Shaping a minibinder against a PadR family regulator

The target is a PadR family transcriptional regulator from Planctomycetota.

Target sequence: MARRPAFDLIHGATDLLVLSILADGRAYGYAITKQLAARSEGAVRLTPGVLYPLLHKLEKQGLLLSSWETVQAEGNEDGRGRKRKWYRLSAKGRRRLEQRAAAHRAYQAVIESFLPRPKEEAG

Starting binder sequence: SEEEIEEEMESLFDKMDKYYDEFWNYLEEILDALNNDSNYDGDGSSFSDLIIRAFEAFYYYMMFLFEFIELEEEQ

Structure prediction before any mutation:
Amino acid sequence: MARRPAFDLIHGATDLLVLSILADGRAYGYAITKQLAARSEGAVRLTPGVLYPLLHKLEKQGLLLSSWETVQAEGNEDGRGRKRKWYRLSAKGRRRLEQRAAAHRAYQAVIESFLPRPKEEAG
Amino acid sequence: SEEEIEEEMESLFDKMDKYYDEFWNYLEEILDALNNDSNYDGDGSSFSDLIIRAFEAFYYYMMFLFEFIELEEEQ
Repeated sequence: MARRPAFDLIHGATDLLVLSILADGRAYGYAITKQLAARSEGAVRLTPGVLYPLLHKLEKQGLLLSSWETVQAEGNEDGRGRKRKWYRLSAKGRRRLEQRAAAHRAYQAVIESFLPRPKEEAG
Repeated sequence: SEEEIEEEMESLFDKMDKYYDEFWNYLEEILDALNNDSNYDGDGSSFSDLIIRAFEAFYYYMMFLFEFIELEEEQ
């Protein structure tokens, strides 16, 4: 069971983050982990043991599409041993991303209403 | 070198992706067979092959996952 405070918060948003990465373009598994880490300055680090179950779930839900492509050949057409799985958002995935982003922003606005404000600029 | 390590990590991810995908493909065939087992006309040999293939795929996925973990810990 995941730990509650920070892990649940990040874990609860993990599918949103992966969908967001793929909204910028297709990516393969390693690229997804690198982009998550880069955009979060290291705060979001998905291990393969977490990433692949998540990708499978999202694909089964129809939110991702996938295809296999040959990794750059190194002398012959041994494409079977050098294939890479690329993921991209489906149309349903883009809609889910928009819905989840809106829901997350609404949730965050509620949380923000309870937090102290460092400087008041309310209008 | 850092470039060689990065290439190895990328390769390990591709291998994990491959075997995780194969695992689920076989697992879904197993689940389909179980949901339609009244229509399964084999005496279990084709079903046994699916189970063996799913186990092998998951085993390789885990093997490469542990290789990745070990490589990451060496960094």

Every structure here is a computed model of binder and target, and every binding outcome is a prediction, not a measurement.

Relative to the starting binder, our first reference, would replacing its Glu6 with Leu be expected to raise or lower binding?

Prediction: Lower it, most likely. Glu6, in the binder's first helix, hydrogen bonds to the target's Tyr30 and forms a salt bridge with its Lys34. Leucine can do neither and finds no lasting contact. New salt bridges from the binder's Glu7 and Glu10 apparently fail to compensate.

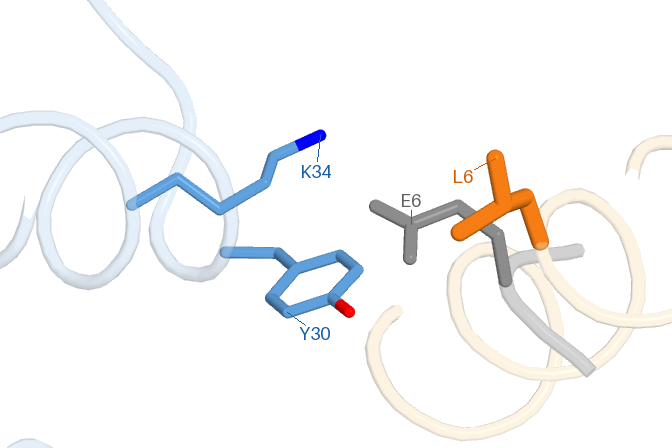
Glu6 to Leu beside Tyr30 and Lys34, with the old side chain gray, the new one orange and target residues blue. In every panel, a dashed line is a polar contact in that particular model; the text counts only contacts that most of the models share.

Do Glu6 to Leu, Phe13 to Met and Tyr20 to Met together leave predicted binding better or worse than the reference?

Prediction: Far worse. The binder's Phe13 nestles among the target's Gly29, Tyr30, Thr33, Pro48, Leu51 and Tyr52, while Tyr20 rests against target Tyr52, Pro53 and His56. Flexible methionines may fill these spaces less well than rings, but the variant has no reliable pose and the blame cannot be divided.

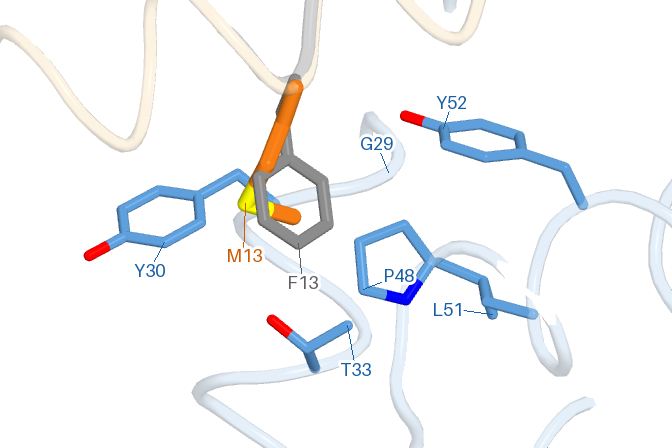
Phe13 to Met, laid onto the earlier pose, among the target's Tyr30, Thr33, Pro48, Leu51 and Tyr52.

Do Glu10 to Ile and Asp21 to Tyr reduce the binder's modelled hold on the target?

Prediction: No, the hold becomes much firmer. Ile10 gives up glutamate's hydrogen bond to target Tyr28 and salt bridge to target Arg84, keeping only the packing against Tyr30. Tyr21 trades a salt bridge with the target's Lys85 for packing against its Tyr52, Trp68 and Lys85, plus a hydrogen bond to its Tyr87. Less polar side chains plausibly suit these aromatic surfaces, though neither replacement earns the credit alone. Both enter the new reference.

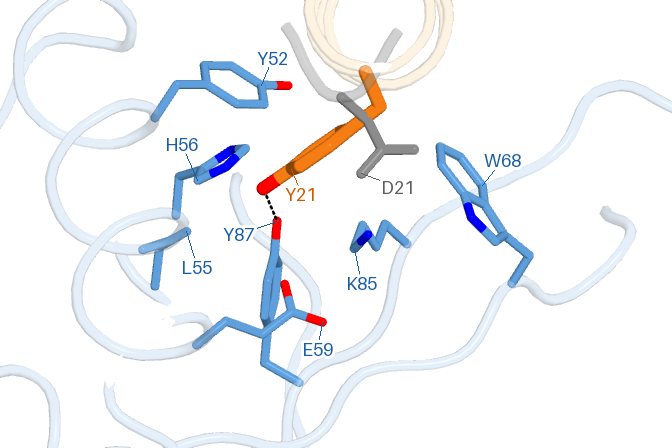
Asp21 to Tyr near the target's Tyr52, Trp68, Lys85 and Tyr87.

Does pairing Glu6 to Ala with Glu73 to Arg hurt predicted binding?

Prediction: Yes, badly, and the model cannot place the binder with confidence. Alanine lacks the carboxylate that engages the target's Tyr30 and Lys34. Glu73, in the binder's second helix, has no regular target contact, so position 6 is the likelier culprit, though the shift in overall charge may also matter.

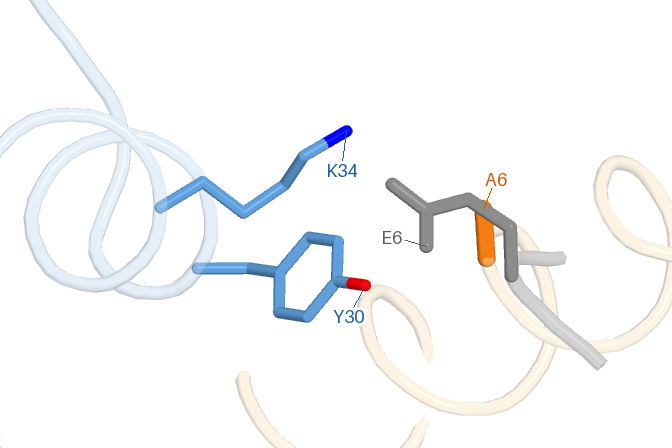
Glu6 to Ala beside the target's Tyr30 and Lys34.

Would Glu6 to Lys with Met9 to Trp be expected to raise or lower binding?

Prediction: Lower it sharply. Trp9 lies against the target's Tyr30 as methionine does, but Lys6 only grazes that ring and loses both the hydrogen bond and the salt bridge to target Lys34. Reversing the charge beside a lysine probably contributes, although the bulky tryptophan cannot be cleared.

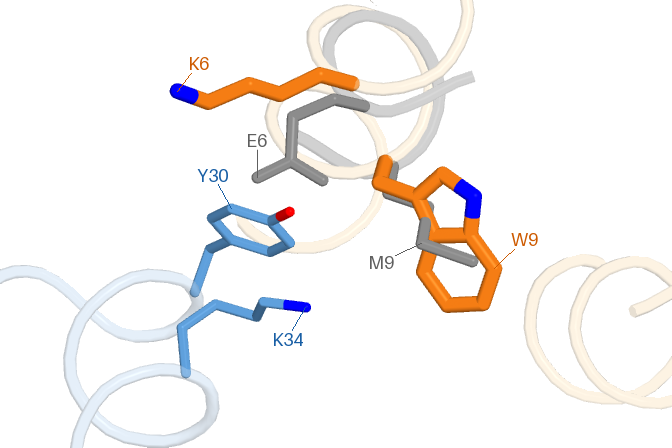
Glu6 to Lys and Met9 to Trp beside the target's Tyr30 and Lys34.

Does Asp14 to Tyr leave predicted binding better or worse than the reference?

Prediction: Much worse. The binder's Asp14 forms salt bridges with Arg82 and Arg84 on a target strand. Tyrosine still touches both arginines but offers no negative charge, which suggests that touching them is not enough.

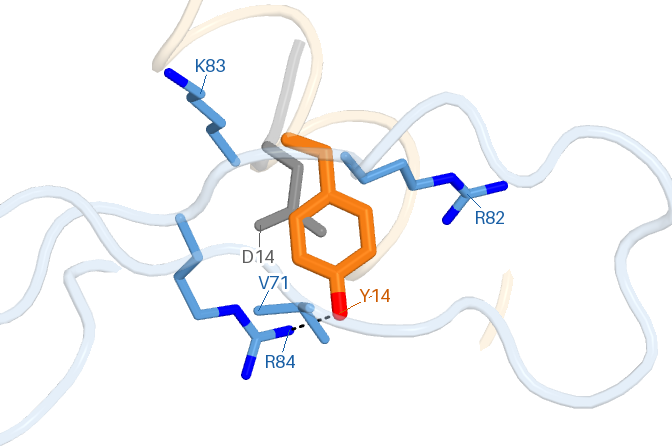
Asp14 to Tyr beside the target's Arg82, Lys83 and Arg84.

Does Glu28 to Arg reduce the binder's modelled hold?

Prediction: Yes, greatly. Glu28, farther along the binder's first helix, pairs with the target's Lys60. Arginine makes no lasting contact and is presumably repelled. The binder's Tyr21 also loses its packing against target Tyr52 and Lys85, so the disturbance seems to spread.

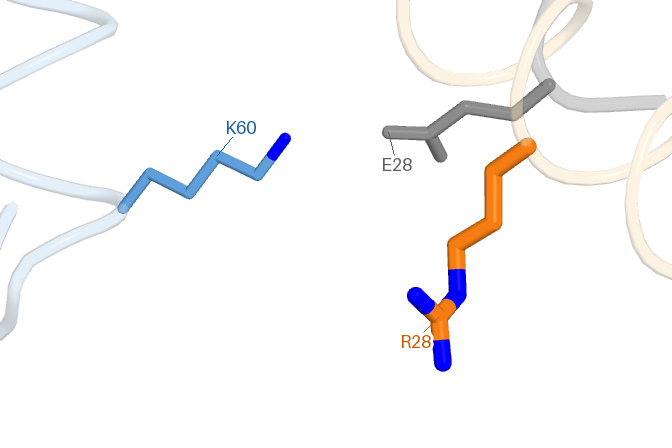
Glu28 to Arg near the target's Lys60.

Do Leu34 to Ile and Phe55 to Ala hurt predicted binding?

Prediction: Yes, they do. Neither binder position has a stable target contact before or after, so the contacts do not explain it. Removing a large ring might loosen the packing between the binder's helices, but that is conjecture.

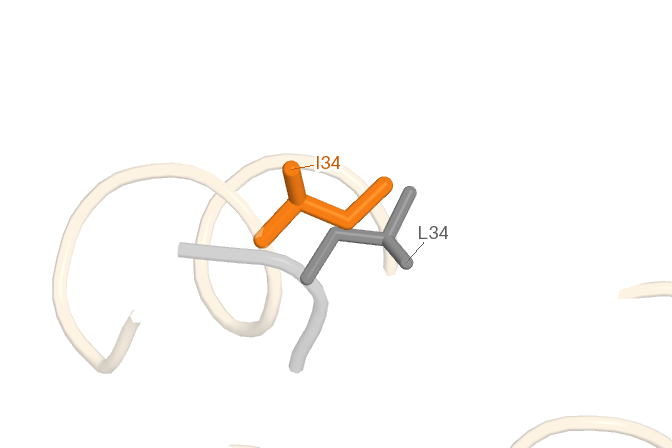
Leu34 to Ile, with no target residue close enough to draw.

Would Asp14 to Asn with Glu73 to Asp be expected to raise or lower binding?

Prediction: Lower it a great deal, leaving no trustworthy pose. Asparagine has nearly the shape of aspartate but no charge for the target's Arg82 and Arg84. The binder's position 73 keeps its charge and has no steady contact to lose, so suspicion falls mainly on position 14.

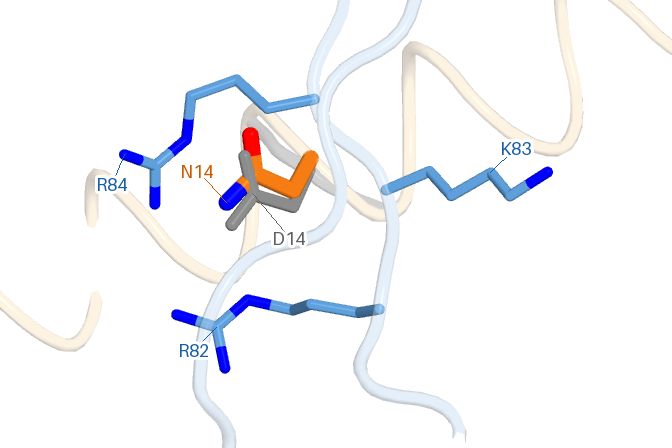
Asp14 to Asn, laid onto the earlier pose, beside the target's Arg82, Lys83 and Arg84.

Does Asp14 to Gln alone leave predicted binding better or worse?

Prediction: Far worse, again without a dependable pose. Here the loss belongs to position 14 alone. A neutral amide can form hydrogen bonds, but it apparently cannot stand in for salt bridges to the target's two arginines.

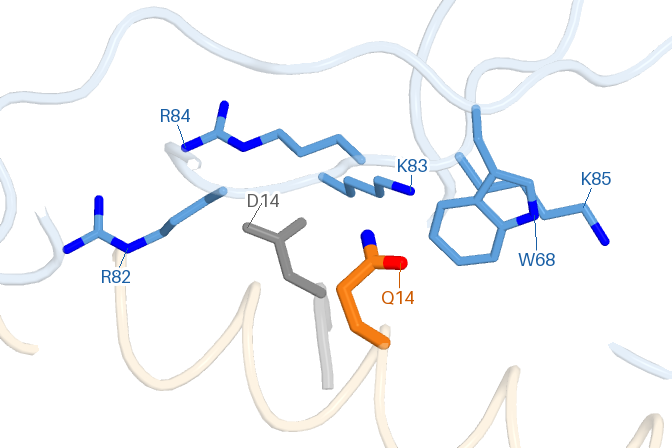
Asp14 to Gln near the target's Arg82, Lys83, Arg84 and Lys85.

Does Ile10 to Tyr reduce the binder's modelled hold?

Prediction: Yes, substantially. Where Ile10 touches only the target's Tyr30, tyrosine also reaches its Tyr28 and Arg84. However, the binder's Glu6 loses its hydrogen bond and packing with Tyr30. The larger ring may gain its contacts by displacing a valuable neighbor.

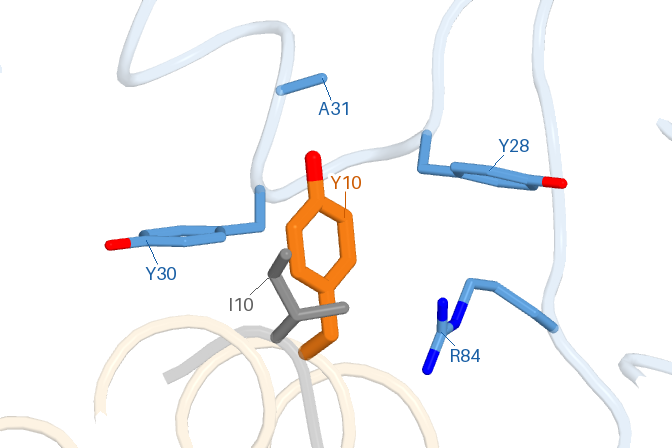
Ile10 to Tyr among the target's Tyr28, Tyr30 and Arg84.

Does Phe13 to His hurt predicted binding?

Prediction: No, it helps. The smaller ring leaves the target's Gly29, Thr33 and Leu51 but stays against its Tyr30, Pro48 and Tyr52, and adds a hydrogen bond to Tyr52 alongside the existing backbone one. That polar link may outweigh the lost packing. Nearby, the binder's Ser11 meets target Arg82, and its Asp17 shifts its hydrogen bonding from target Tyr52 to Tyr87. His13 joins the reference.

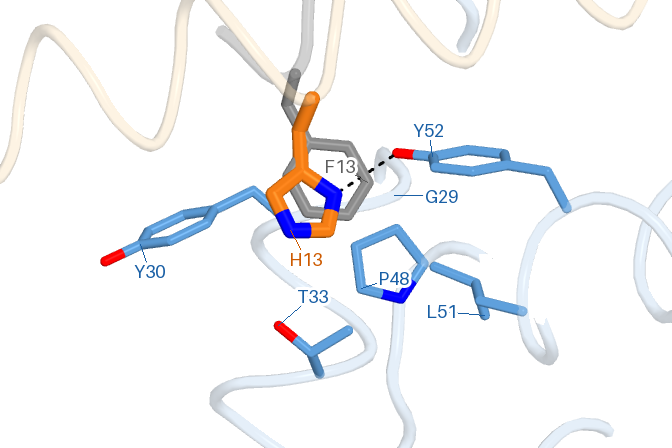
Phe13 to His among the target's Tyr30, Thr33, Pro48, Leu51 and Tyr52.

Would Glu6 to Leu, Asp14 to Glu and Lys18 to Phe together be expected to raise or lower binding?

Prediction: Lower it steeply, with no credible pose to inspect. Leu6 cannot hydrogen bond to the target's Tyr30. Glu14 keeps the charge but may be too long to sit properly between target Arg82 and Arg84. Phe18 replaces a lysine lying against target Trp68. The three effects cannot be separated.

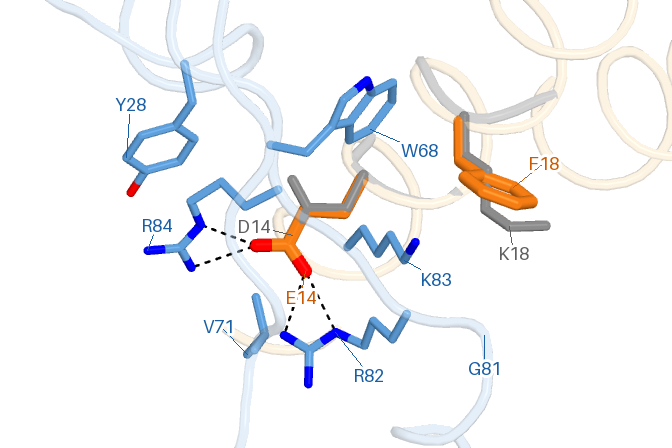
Asp14 to Glu and Lys18 to Phe near the target's Trp68, Arg82, Lys83 and Arg84.

Do Ile10 to Asn, Asp17 to Phe and Lys18 to Arg leave predicted binding better or worse?

Prediction: Much worse, and the binder's placement is uncertain. In the reference, Ile10 lies against the target's Tyr28 and Tyr30, Asp17 sits among its Tyr52, Lys85 and Tyr87, and Lys18 touches its Trp68. Lost nonpolar packing at 10 or crowding at 17 could be responsible, but nothing isolates either.

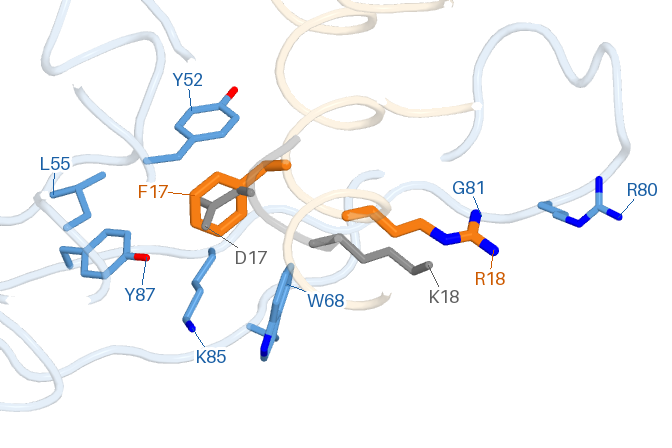
Asp17 to Phe and Lys18 to Arg near the target's Tyr52, Trp68, Lys85 and Tyr87.

Does Ile10 to Asp reduce the binder's modelled hold?

Prediction: Yes, the hold weakens. Aspartate still touches the target's Tyr28 and Tyr30, and even adds a hydrogen bond to Tyr28 and a salt bridge to target Arg84. The contacts alone would suggest a gain. Perhaps stripping water from a charge beside two rings costs more than the new bonds repay.

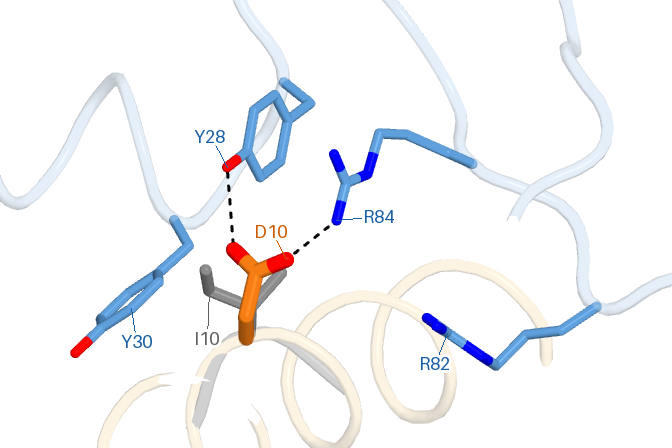
Ile10 to Asp among the target's Tyr28, Tyr30, Arg82 and Arg84.

Does Tyr21 to Lys hurt predicted binding?

Prediction: Yes, it hurts. Both side chains lie against the target's Trp68, but lysine brings a positive charge close to the target's Lys85, and repulsion is a likely cost. The binder's Glu6 also loses its hydrogen bond to target Tyr30.

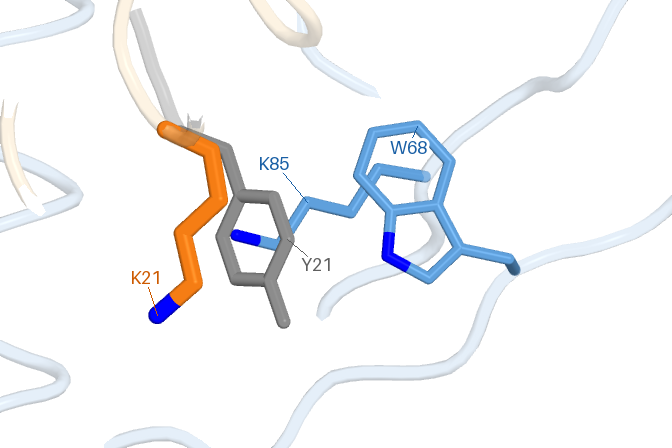
Tyr21 to Lys beside the target's Trp68 and Lys85.

Would Asp17 to Gly, Lys18 to Phe and Tyr21 to Thr together be expected to raise or lower binding?

Prediction: Raise it, most likely. Gly17 gives up aspartate's hydrogen bond to target Tyr87 and only brushes the target's Tyr52 and Trp68. Phe18 keeps the Trp68 contact and extends to target Lys83, while Thr21 stays on Trp68 and hydrogen bonds to target Lys85. Smaller residues at 17 and 21 may let the new ring settle against the target's strands, but the gain belongs to the group. All three are kept.

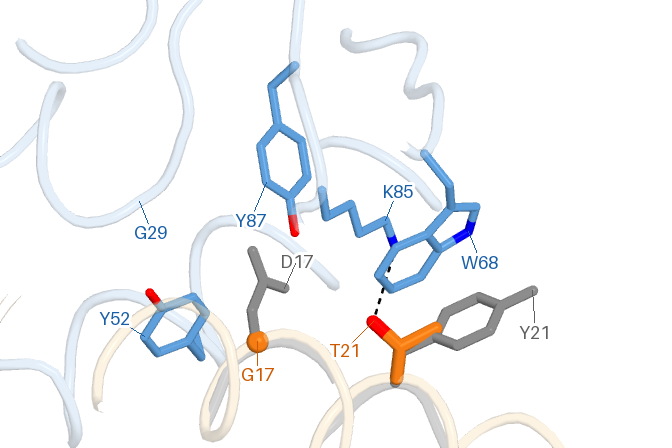
Asp17 to Gly and Tyr21 to Thr near the target's Tyr52, Trp68, Lys85 and Tyr87.

This design is the best overall. It carries Ile10, His13, Gly17, Phe18 and Thr21, has a confidently modelled interface, and is predicted to bind far better than the start.

Final binder sequence: SEEEIEEEMISLHDKMGFYYTEFWNYLEEILDALNNDSNYDGDGSSFSDLIIRAFEAFYYYMMFLFEFIELEEEQ

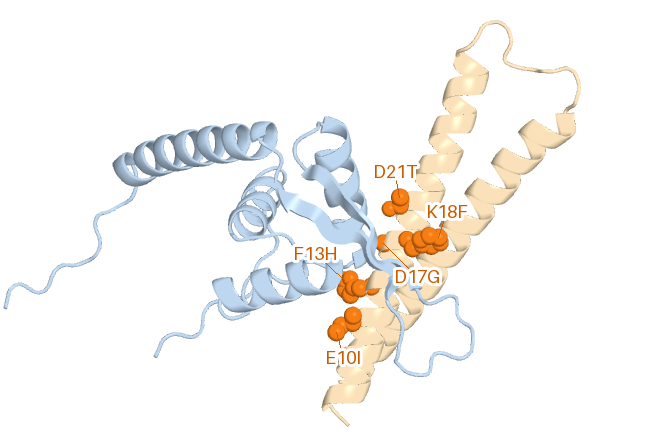
The final complex, with the target pale blue, the binder pale orange and side chains that differ from the start as orange spheres.

What, then, does this target want? The predictions favor a helix with acids in particular places: Asp14 between the target's Arg82 and Arg84, Glu28 facing its Lys60, and Glu6 at its Tyr30. Between them, they favor a medium-sized nonpolar residue at 10 against target Tyr28 and Tyr30, and a hydrogen-bonding ring at 13 against target Tyr52. Around target Trp68, they favor Gly17, Phe18 and Thr21 as a set.

The binder's Met9, Met16, Tyr20 and Trp24, with Tyr61, Leu65 and Phe68 from its second helix, supply further packing across the target's Tyr30, Pro48, Tyr52 and His56, though none is tested alone. The predictions argue against removing the acids at 6, 14 and 28, placing positive charge near the target's lysines, and putting a bulky ring or an acid at 10, even when that adds contacts.